The target is copper resistance protein NlpE from Alcaligenaceae.

Target sequence: MMKLTLTCALTLALLAGCAPSQTQSGRGAPPDGHTARNSLDWAGSYEGTLPCADCPGIRTRLILSQDNRYERQTQYLDRQPQPEVVTGSFSWESDGSTIRLDAAGDSQRYFVGENQVTMLYRDGTRPTGPLALHYVLRRAQ

Starting binder, an 87-residue minibinder: GEEEEEEEYERLMREFREVFKEFRERLREVEYDERKIKRILRYYLRKSLKVAEKYGLSYRDFYHFVINNLEDFVARMRREYRRRRRQ

Folding the sequences together gives this model.
């Protein structure tokens, strides 16, 4: 018991957060220094072609403004001569790096990175495998 | 490398499009009869799953990419069919 308890305690302490999550001794400041909202030049235009199971792709442009407004343009490549345009407002989630569009944008979530945003699944998880890179919208100049 | 992964992605997408092309044709053949749509949907869901397994999609990716969009797909195809039945 003592060896197992000591080993588990040391291992759990090291694994459980003696590093990043538990040592947030700053008590509320670390996210501000490392978030997309506070640290990145996130306002701008992002574009890419999203996967489509029944069409060649969905050309997408997402424009984020400093006043937390957005414009999203989507165009199914096989059937729309003009993109569909939706505008609205977005909010930052508590992690300071994920945004969520309003209901006009179907509450779509994106993870904001350096010069790119990644479209998230509705449950907030990231695409993986062969689809992953195609859910990334890259900054347009 | 990146070129090989892009070619694999293009093959994956092409195979999905072929499955969904057949799916659309079958829906049209039954004129979107509600009772028959469910059987056809299950058949093409299974075909789509085989494509996903061939290319190593996780179930989570398959769920979000295919399953979540099936009802919307059928609804869109039904609307297109009704607009074009003048042919």
């Amino acid at each position: 018991m003592m060896k197992l308890t000591l080993t588990c305690a040391l291992t759990l302490a090291l694994l459980a957060g003696c590093a990043p999550s538990q040592t947030q001794s700053g008590r509320g400041a670390p996210p501000d220094g490392h978030t997309a909202r506070n640290s990145l030049d996130w306002a701008g235009s992002y574009e890419g072609t999203l996967p489509c199971a029944d069409c060649p792709g969905i050309r997408t442009r997402l424009i984020l403004s400093q006043d937390n407004r957005y414009e999203r343009q989507t165009q199914y490549l096989d059937r729309q001569p003009q993109p569909e345009v939706v505008t609205g407002s977005f909010s930052w989630e508590s992690d300071g790096s994920t945004i969520r569009l309003d209901a006009a944008g179907d509450s779509q979530r994106y993870f904001v990175g350096e010069n790119q945003v990644t479209m998230l699944y509705r449950d907030g998880t990231r695409p993986t495998g062969p689809l992953a890179l195609h859910y990334v919208l890259r900054r347009a100049q | 490398g990146e070129e090989e992964e892009e070619e694999e992605y293009e093959r994956l997408m092409r195979e999905f499009r072929e499955v969904f092309k057949e799916f659309r044709e079958r829906l049209r053949e039954v004129e979107y009869d509600e009772r028959k749509i469910k059987r056809i949907l299950r058949y093409y869901l299974r075909k789509s799953l085989k494509v996903a397994e061939k290319y190593g999609l996780s179930y989570r990716d398959f769920y979000h990419f295919v399953i979540n969009n099936l009802e919307d797909f059928v609804a869109r195809m039904r609307r297109e069919y009704r607009r074009r039945r003048r042919q």

Nothing here is measured; every structure and outcome is a prediction.

## Variant 1

In Asp61Asn/Met77Tyr, the original Asp61, on the binder's third helix, hydrogen-bonds to target Tyr121 and Thr128, while Met77 grazes target Asp54. The predicted effect on binding is strongly unfavorable, so the starting design remains the parent sequence.

The binder shifts, Tyr77 makes no lasting contact, and Asn61 loses the bond to the Thr128 side chain. A neutral amide may accept hydrogen bonds less well here than a carboxylate.

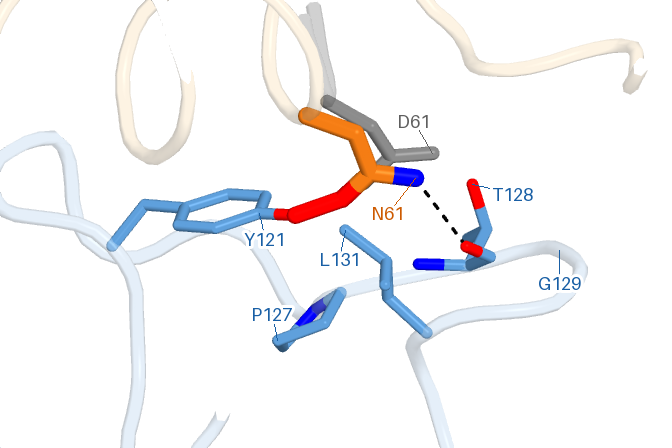
Asp61Asn near target Tyr121, Thr128 and Leu131, with the old side chain gray, the new one orange and target residues blue. Only one of the repeated predictions is pictured each time, with dashes for its possible hydrogen bonds; only those that persist from model to model count as bonds in the text.

## Variant 2

Tyr55Met/Asp61Glu replaces a second-helix tyrosine that brushes target Pro130 and the aspartate bonded to target Tyr121 and Thr128. With these in place, the target is predicted to be engaged worse than by the parent sequence.

Met55 stays peripheral. Glu61 gives up the aspartate's hydrogen bonds and reaches the backbone of target Leu131 instead. The charge is unchanged, so the extra length may be the problem.

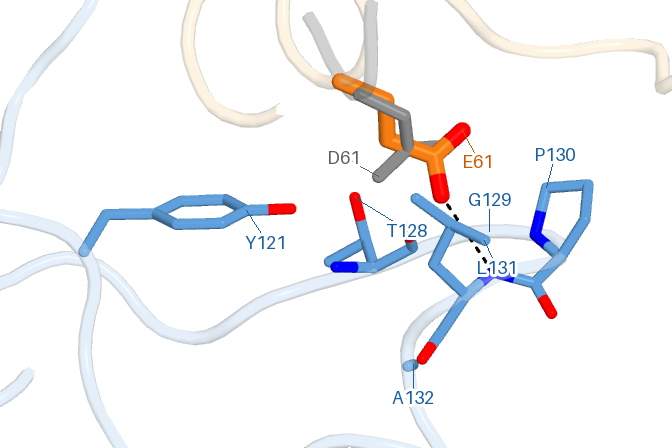
Asp61Glu near target Tyr121, Thr128 and Leu131, with the old binder overlaid on the new pose.

## Variant 3

Lys38Arg/His64Asn changes a lysine outside the interface and a third-helix histidine that rests on target Tyr121 and hydrogen-bonds to target Asp123. The predicted call is no difference, and the parent sequence stays.

Arg38 remains uninvolved, and Asn64 reproduces the histidine's contacts, suggesting that the ring is dispensable.

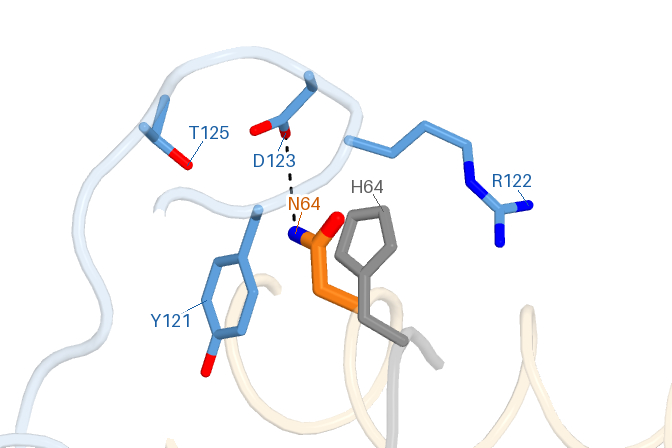
His64Asn beside target Tyr121 and Asp123.

## Variant 4

Tyr9Phe/His64Arg alters Tyr9, which lies on the first helix against target Pro51 and His134, and His64, the partner of target Tyr121 and Asp123. With the pair introduced, predicted affinity falls sharply.

Phe9 keeps the ring contacts, but Arg64 loses the bond to Asp123, and binder Leu12 leaves target Pro130. A long cation may fit poorly at 64, though the missing tyrosine hydroxyl could also matter.

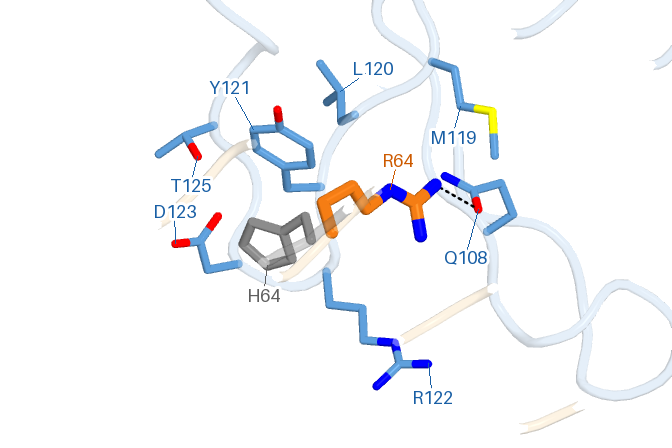
His64Arg near target Tyr121, Arg122 and Asp123.

## Variant 5

Tyr9Trp/Phe20Leu/Arg24Tyr changes the first helix, where Tyr9 contacts target Pro51 and His134, Phe20 covers target Ala53 and Asp54, and Arg24 sits near the like-charged target Arg79. Benchmarked against the parent sequence, this variant ranks far lower for predicted binding.

It cannot be placed reliably on the target, so its contacts offer no explanation.

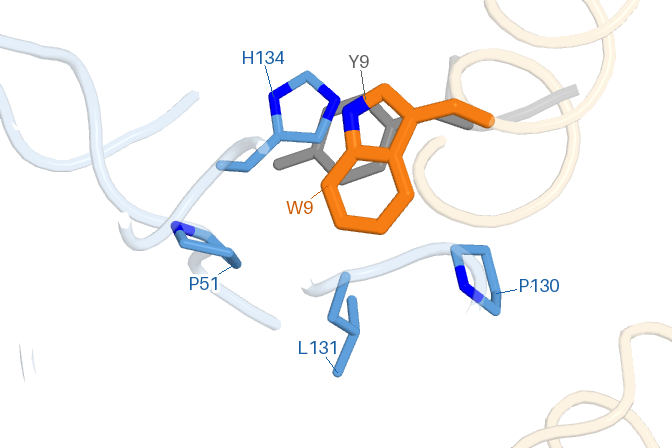
Tyr9Trp overlaid on the earlier pose, near target Pro51, Leu131 and His134.

## Variant 6

In Phe16Leu/His64Asn, the original Phe16 only skims target Ala53, and His64 contacts target Tyr121 and Asp123. The computed effect on binding is neutral, and neither substitution is kept.

Leu16 is equally marginal, and Asn64 again preserves the histidine's contacts. Neither ring seems to contribute much.

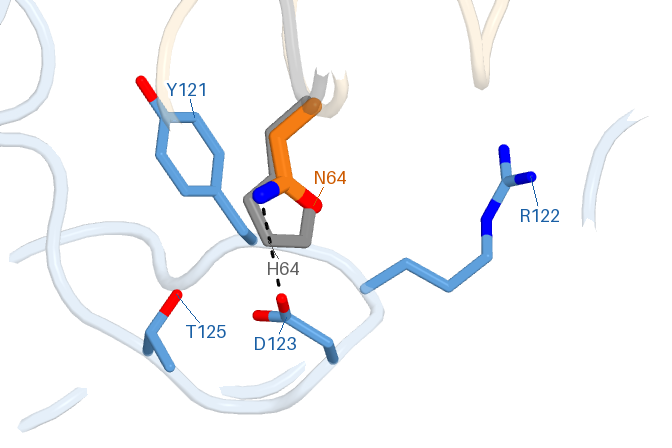
His64Asn beside target Tyr121 and Asp123, with the old binder overlaid on the new pose.

## Variant 7

Leu12Phe/Arg24Asn/Asp61Asn replaces the leucine against target Pro130, the arginine near target Arg79 and the aspartate bonded to target Tyr121 and Thr128. The modelled result is much worse engagement than with the parent sequence.

The binder moves, Phe12 meets target Leu131 instead, and Asn24 is out of contact. Asn61 retains the hydrogen bonds this time, so any cost there may lie in their strength rather than their presence.

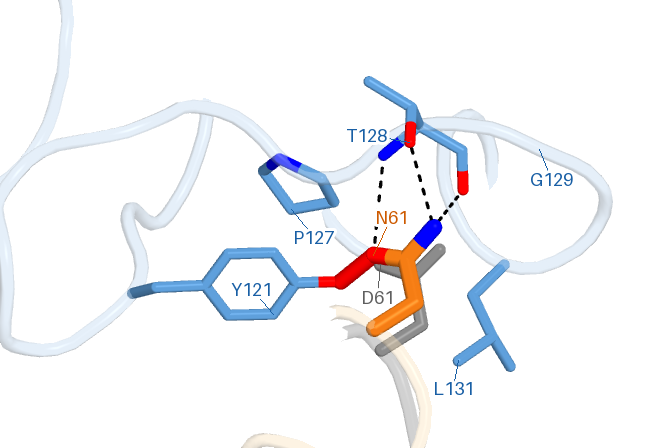
Asp61Asn near target Tyr121, Thr128 and Leu131.

## Variant 8

Arg17His/His64Gly/Phe73Val changes three interface residues. Arg17 lies against target Cys55 and Pro56, with a main-chain bond to target Ala53. His64 contacts target Tyr121 and Asp123, and Phe73 leans on target Asp54. The predicted call is better, and this variant becomes the parent sequence.

His17 hydrogen-bonds to the backbone of target Cys52 and Cys55, while Gly64 and Val73 make only glancing contact. The binder resettles, its Arg24 forming a salt bridge with Asp54 and its Ser58 bonding to target Thr128. Smaller side chains may allow a closer fit, but no single substitution can be credited.

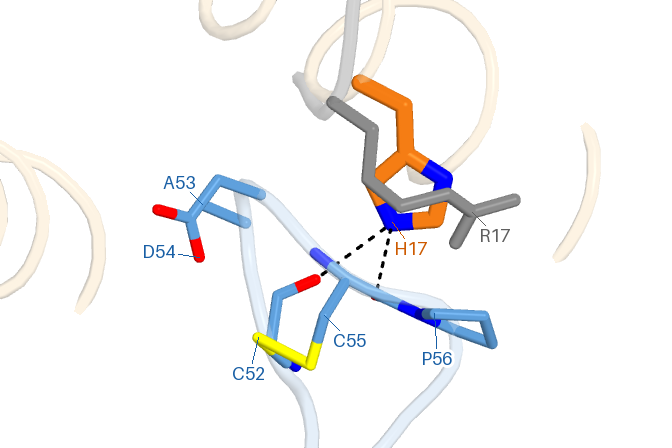
Arg17His at the target loop from Cys52 to Pro56, with the old binder overlaid on the new pose.

## Variant 9

Leu12Glu/Arg76Ile removes the leucine against target Pro130 and a third-helix arginine that pairs with target Asp54, close to target Arg79. With these substitutions, predicted affinity falls.

Neither new residue holds a contact, and binder Leu57 also leaves Pro130. Glutamate is a poor partner for a nonpolar proline ring, and isoleucine cannot form a salt bridge, so both may contribute.

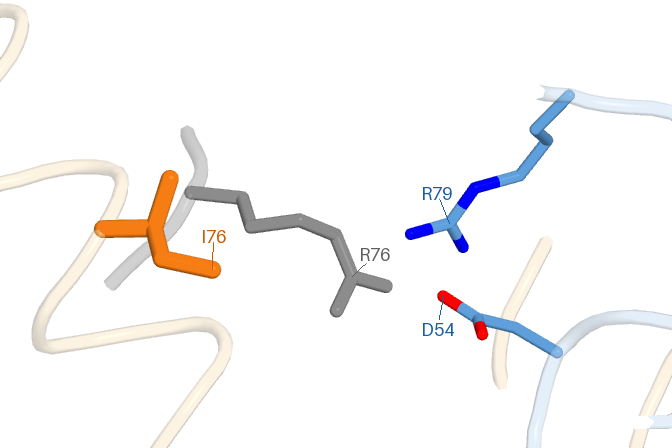
Arg76Ile near target Asp54 and Arg79.

## Variant 10

Lys38Met/Asn68Asp changes the noncontacting Lys38 and a third-helix asparagine hydrogen-bonded to target Arg122. The variant ranks about level with the parent sequence for predicted binding and is not adopted.

Met38 stays clear of the target, while Asp68 forms a salt bridge with Arg122. Losses elsewhere, including the bond from binder Ser58 to target Thr128, may offset that gain.

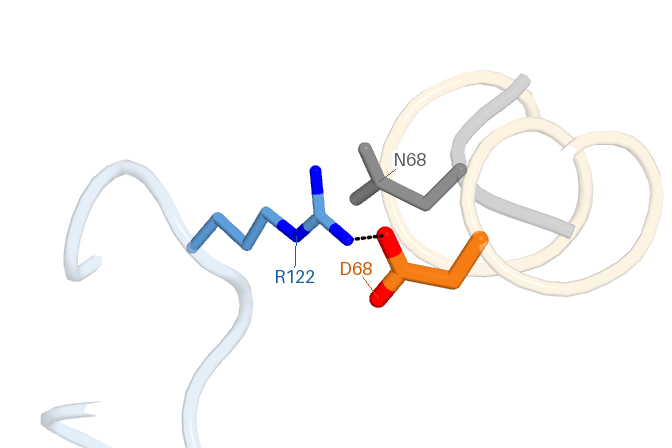
Asn68Asp beside target Arg122.

## Variant 11

In Met13Ala/Arg60Lys/Glu71Lys, the original Met13 lightly touches target Pro51, Cys52 and Leu131, and Glu71 has no regular partner. Arg60 lies along target Tyr121, Thr125 and Thr128 and bonds to the backbone of target Arg126. The predicted effect on binding is strongly unfavorable.

Ala13 and Lys71 make no lasting contact. Lys60 pairs with target Asp123 but keeps only Thr125 of the former partners. The broad, flat guanidinium of arginine may suit this loop better than lysine's compact amine.

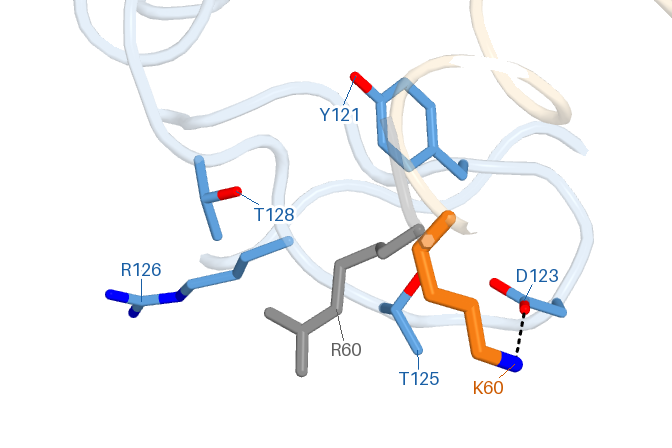
Arg60Lys near target Tyr121, Asp123, Thr125, Arg126 and Thr128.

## Variant 12

Phe20Leu/Asp72Gly replaces the ring over target Ala53 and Asp54 and an aspartate salt-bridged to target Arg122. The target is predicted to be engaged far worse than by the parent sequence.

Leu20 keeps the same neighbors, but the salt bridge disappears and binder Arg60 loses target Tyr121 and Arg126. The missing charge is a plausible cause; glycine may also loosen the third helix, and leucine offers less surface.

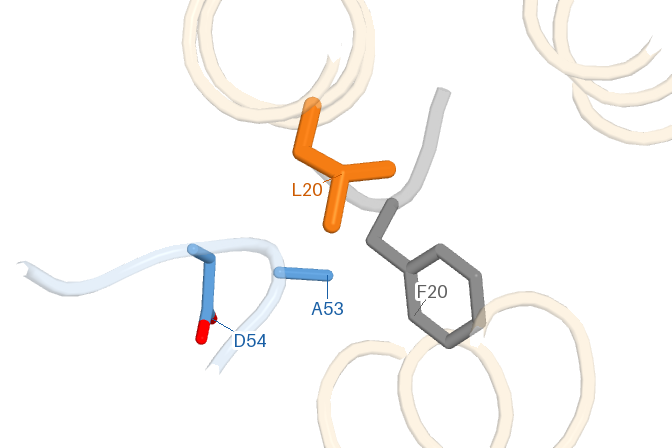
Phe20Leu beside target Ala53 and Asp54.

## Variant 13

His17Met/Leu45Ile/Phe62Arg changes the histidine bonded to the backbone of target Cys52 and Cys55, along with two residues that do not contact the target. The predicted call is worse.

Met17 lies against target Asp54 and Cys55 and makes a main-chain bond to target Ala53, but its side chain cannot replace the histidine's bonds. Ile45 and Arg62 stay off the target, though a charge replacing Phe62 could disturb the binder's own packing.

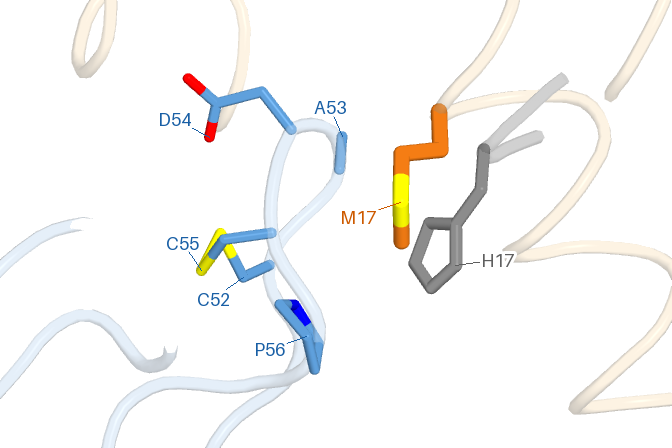
His17Met at the target loop from Cys52 to Pro56.

## Variant 14

His17Val/Asp72Tyr replaces the residues bonded to the target's Cys52 and Cys55 backbone and to its Arg122. With both introduced, computed affinity drops steeply.

Val17 makes the same contacts as methionine did, and Tyr72 finds no partner. Losing polar anchors on both target loops probably explains the drop.

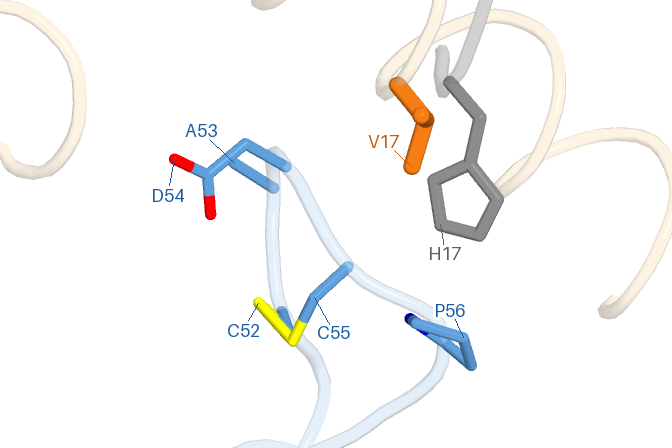
His17Val at the target loop from Cys52 to Pro56.

## Variant 15

Glu6Asn/Asp61His alters a first-helix glutamate that now only grazes target His134, and the aspartate held by target Tyr121 and Thr128. Against the parent sequence, the variant ranks far lower for predicted binding.

Asn6 is out of contact. His61 loses the bonds to Thr128 and reaches the backbone of target Arg126 as the binder shifts. This site appears to prefer a short carboxylate to a bulkier ring.

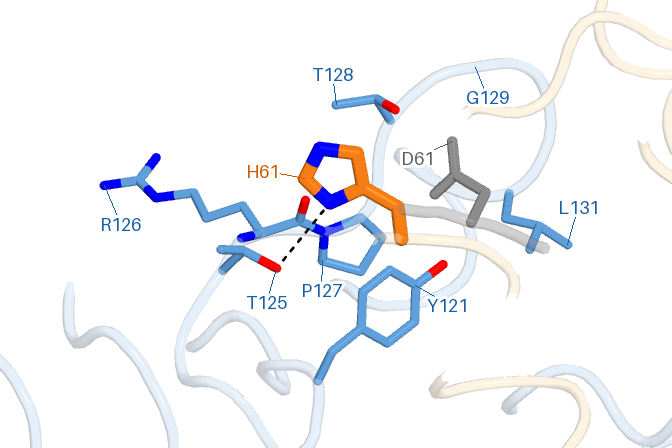
Asp61His near target Tyr121, Arg126 and Thr128.

## Variant 16

In Glu6Ile/Arg42Met, the original Glu6 brushes target His134 and Arg42 lies outside the interface. The predicted effect on binding is neutral, leaving the parent sequence unchanged.

Neither new side chain engages the target. This tolerance at position 6 points to Asp61His as the likelier cause of the preceding result.

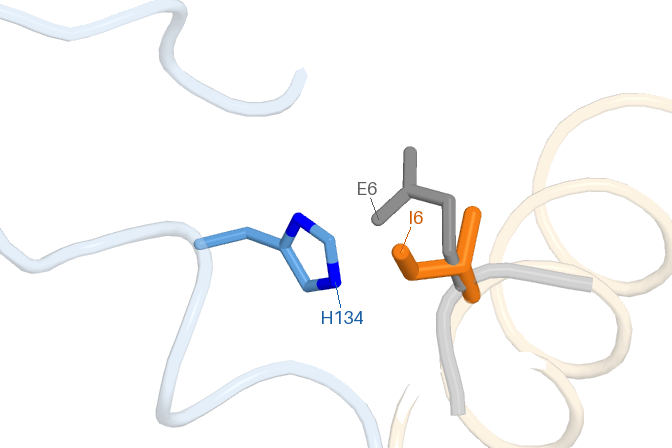
Glu6Ile near target His134.

## Variant 17

Tyr32Phe/Asn69Ser changes a loop tyrosine with no target partner and a third-helix asparagine resting against target Ala53. With these in place, the target is predicted to be engaged better, and the variant becomes the parent sequence.

Phe32 remains off the interface, Ser69 only skims Ala53, and binder Val73 settles against target Asp54. The smaller serine may leave more room for that loop, but the contacts do not clearly explain the gain.

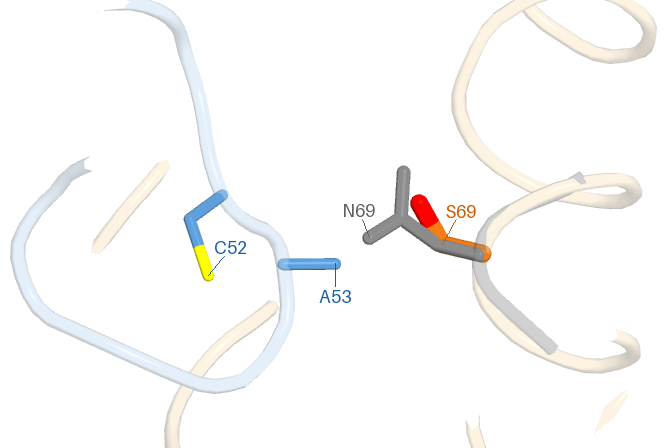
Asn69Ser near target Cys52 and Ala53.

## Variant 18

Phe65Met/Asn68Arg/Val73Ile changes the third helix, where Phe65 nestles among target Pro51, Cys52, Ala53 and Leu131, Asn68 bonds to target Arg122, and Val73 touches target Asp54. The predicted call is much worse.

Ile73 keeps its contact, but Met65 loses Cys52, and Arg68 puts a positive charge beside Arg122. Repulsion would fit the earlier tolerance of aspartate at 68, although poorer filling of the nonpolar patch may also count.

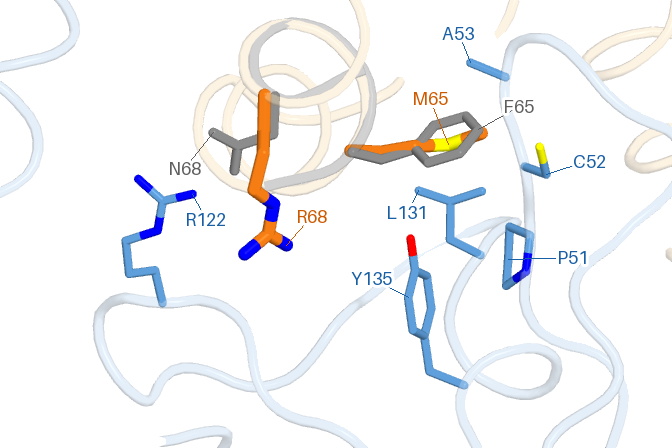
Phe65Met/Asn68Arg near target Pro51, Cys52, Arg122 and Leu131, with the old binder overlaid on the new pose.

## Variant 19

Phe16Leu/Val74Ala/Arg82Glu replaces the ring that skims target Ala53 and two third-helix residues outside the interface. Predicted affinity holds about steady, and the parent sequence is retained.

Leu16 is again marginal, and Ala74 and Glu82 make no contact. Binder Leu12 slips off target Pro130 and binder His17 lies less closely against target Cys55, apparently at little cost.

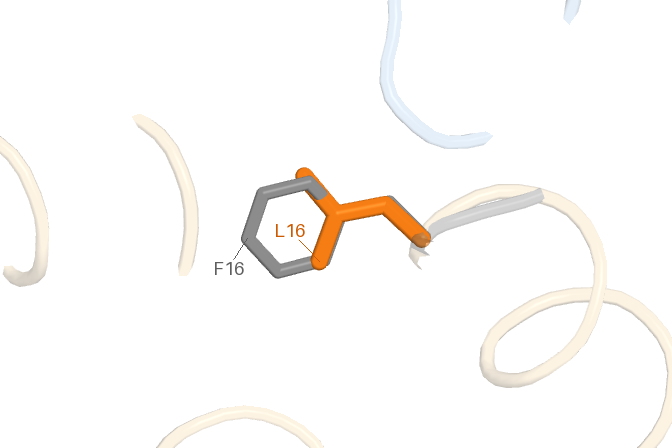
Phe16Leu with the old binder overlaid on the new pose and no target residue close enough to be drawn.

## Final design and target preferences

The best design is variant 17, which carries Arg17His/Tyr32Phe/His64Gly/Asn69Ser/Phe73Val. Its interface is modelled with confidence, and its predicted binding is far better than that of the starting design.

Final sequence: GEEEEEEEYERLMREFHEVFKEFRERLREVEFDERKIKRILRYYLRKSLKVAEKYGLSYRDFYGFVINSLEDVVARMRREYRRRRRQ

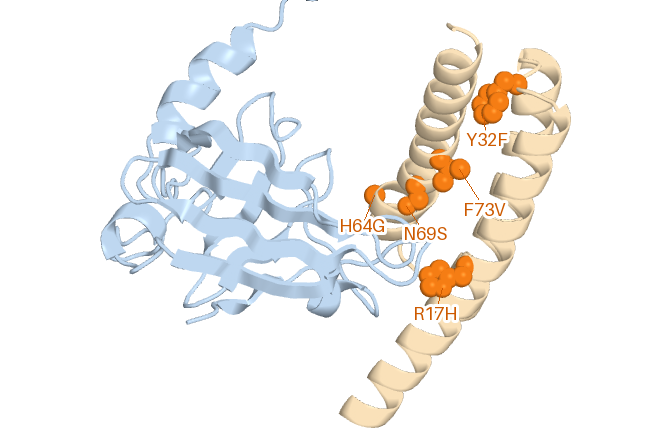
The final complex, with the target pale blue, the binder pale orange and side chains that differ from the start as orange spheres.

Because substitutions always came in groups, preferences at single positions are inferences. On the target stretch from Tyr121 to Leu131, the predictions favor a short carboxylate at binder position 61, bonded to Tyr121 and Thr128; every variant with asparagine, glutamate or histidine there fares worse. They also favor arginine at 60, alongside Ser58. Target Arg122 is best met by Asp72 and by asparagine or aspartate at 68.

At the target loop from Pro51 to Cys55, the predictions favor histidine at binder position 17 to bond to the backbone, with Arg24 and Arg76 pairing with target Asp54. Nonpolar contact comes from binder Tyr9, Met13, Phe20 and Phe65 around target Pro51, Ala53 and Leu131, and from binder Leu12 and Leu57 on target Pro130. Small residues at 64, 69 and 73 accompany the gains, while binder positions 6, 16, 38, 42, 74 and 82 appear tolerant.

The predictions argue against arginine at binder positions 64 or 68, nonpolar side chains at 17, losing the charge at 61, 72 or 76, and replacing the aromatic residues at 9, 20 or 65.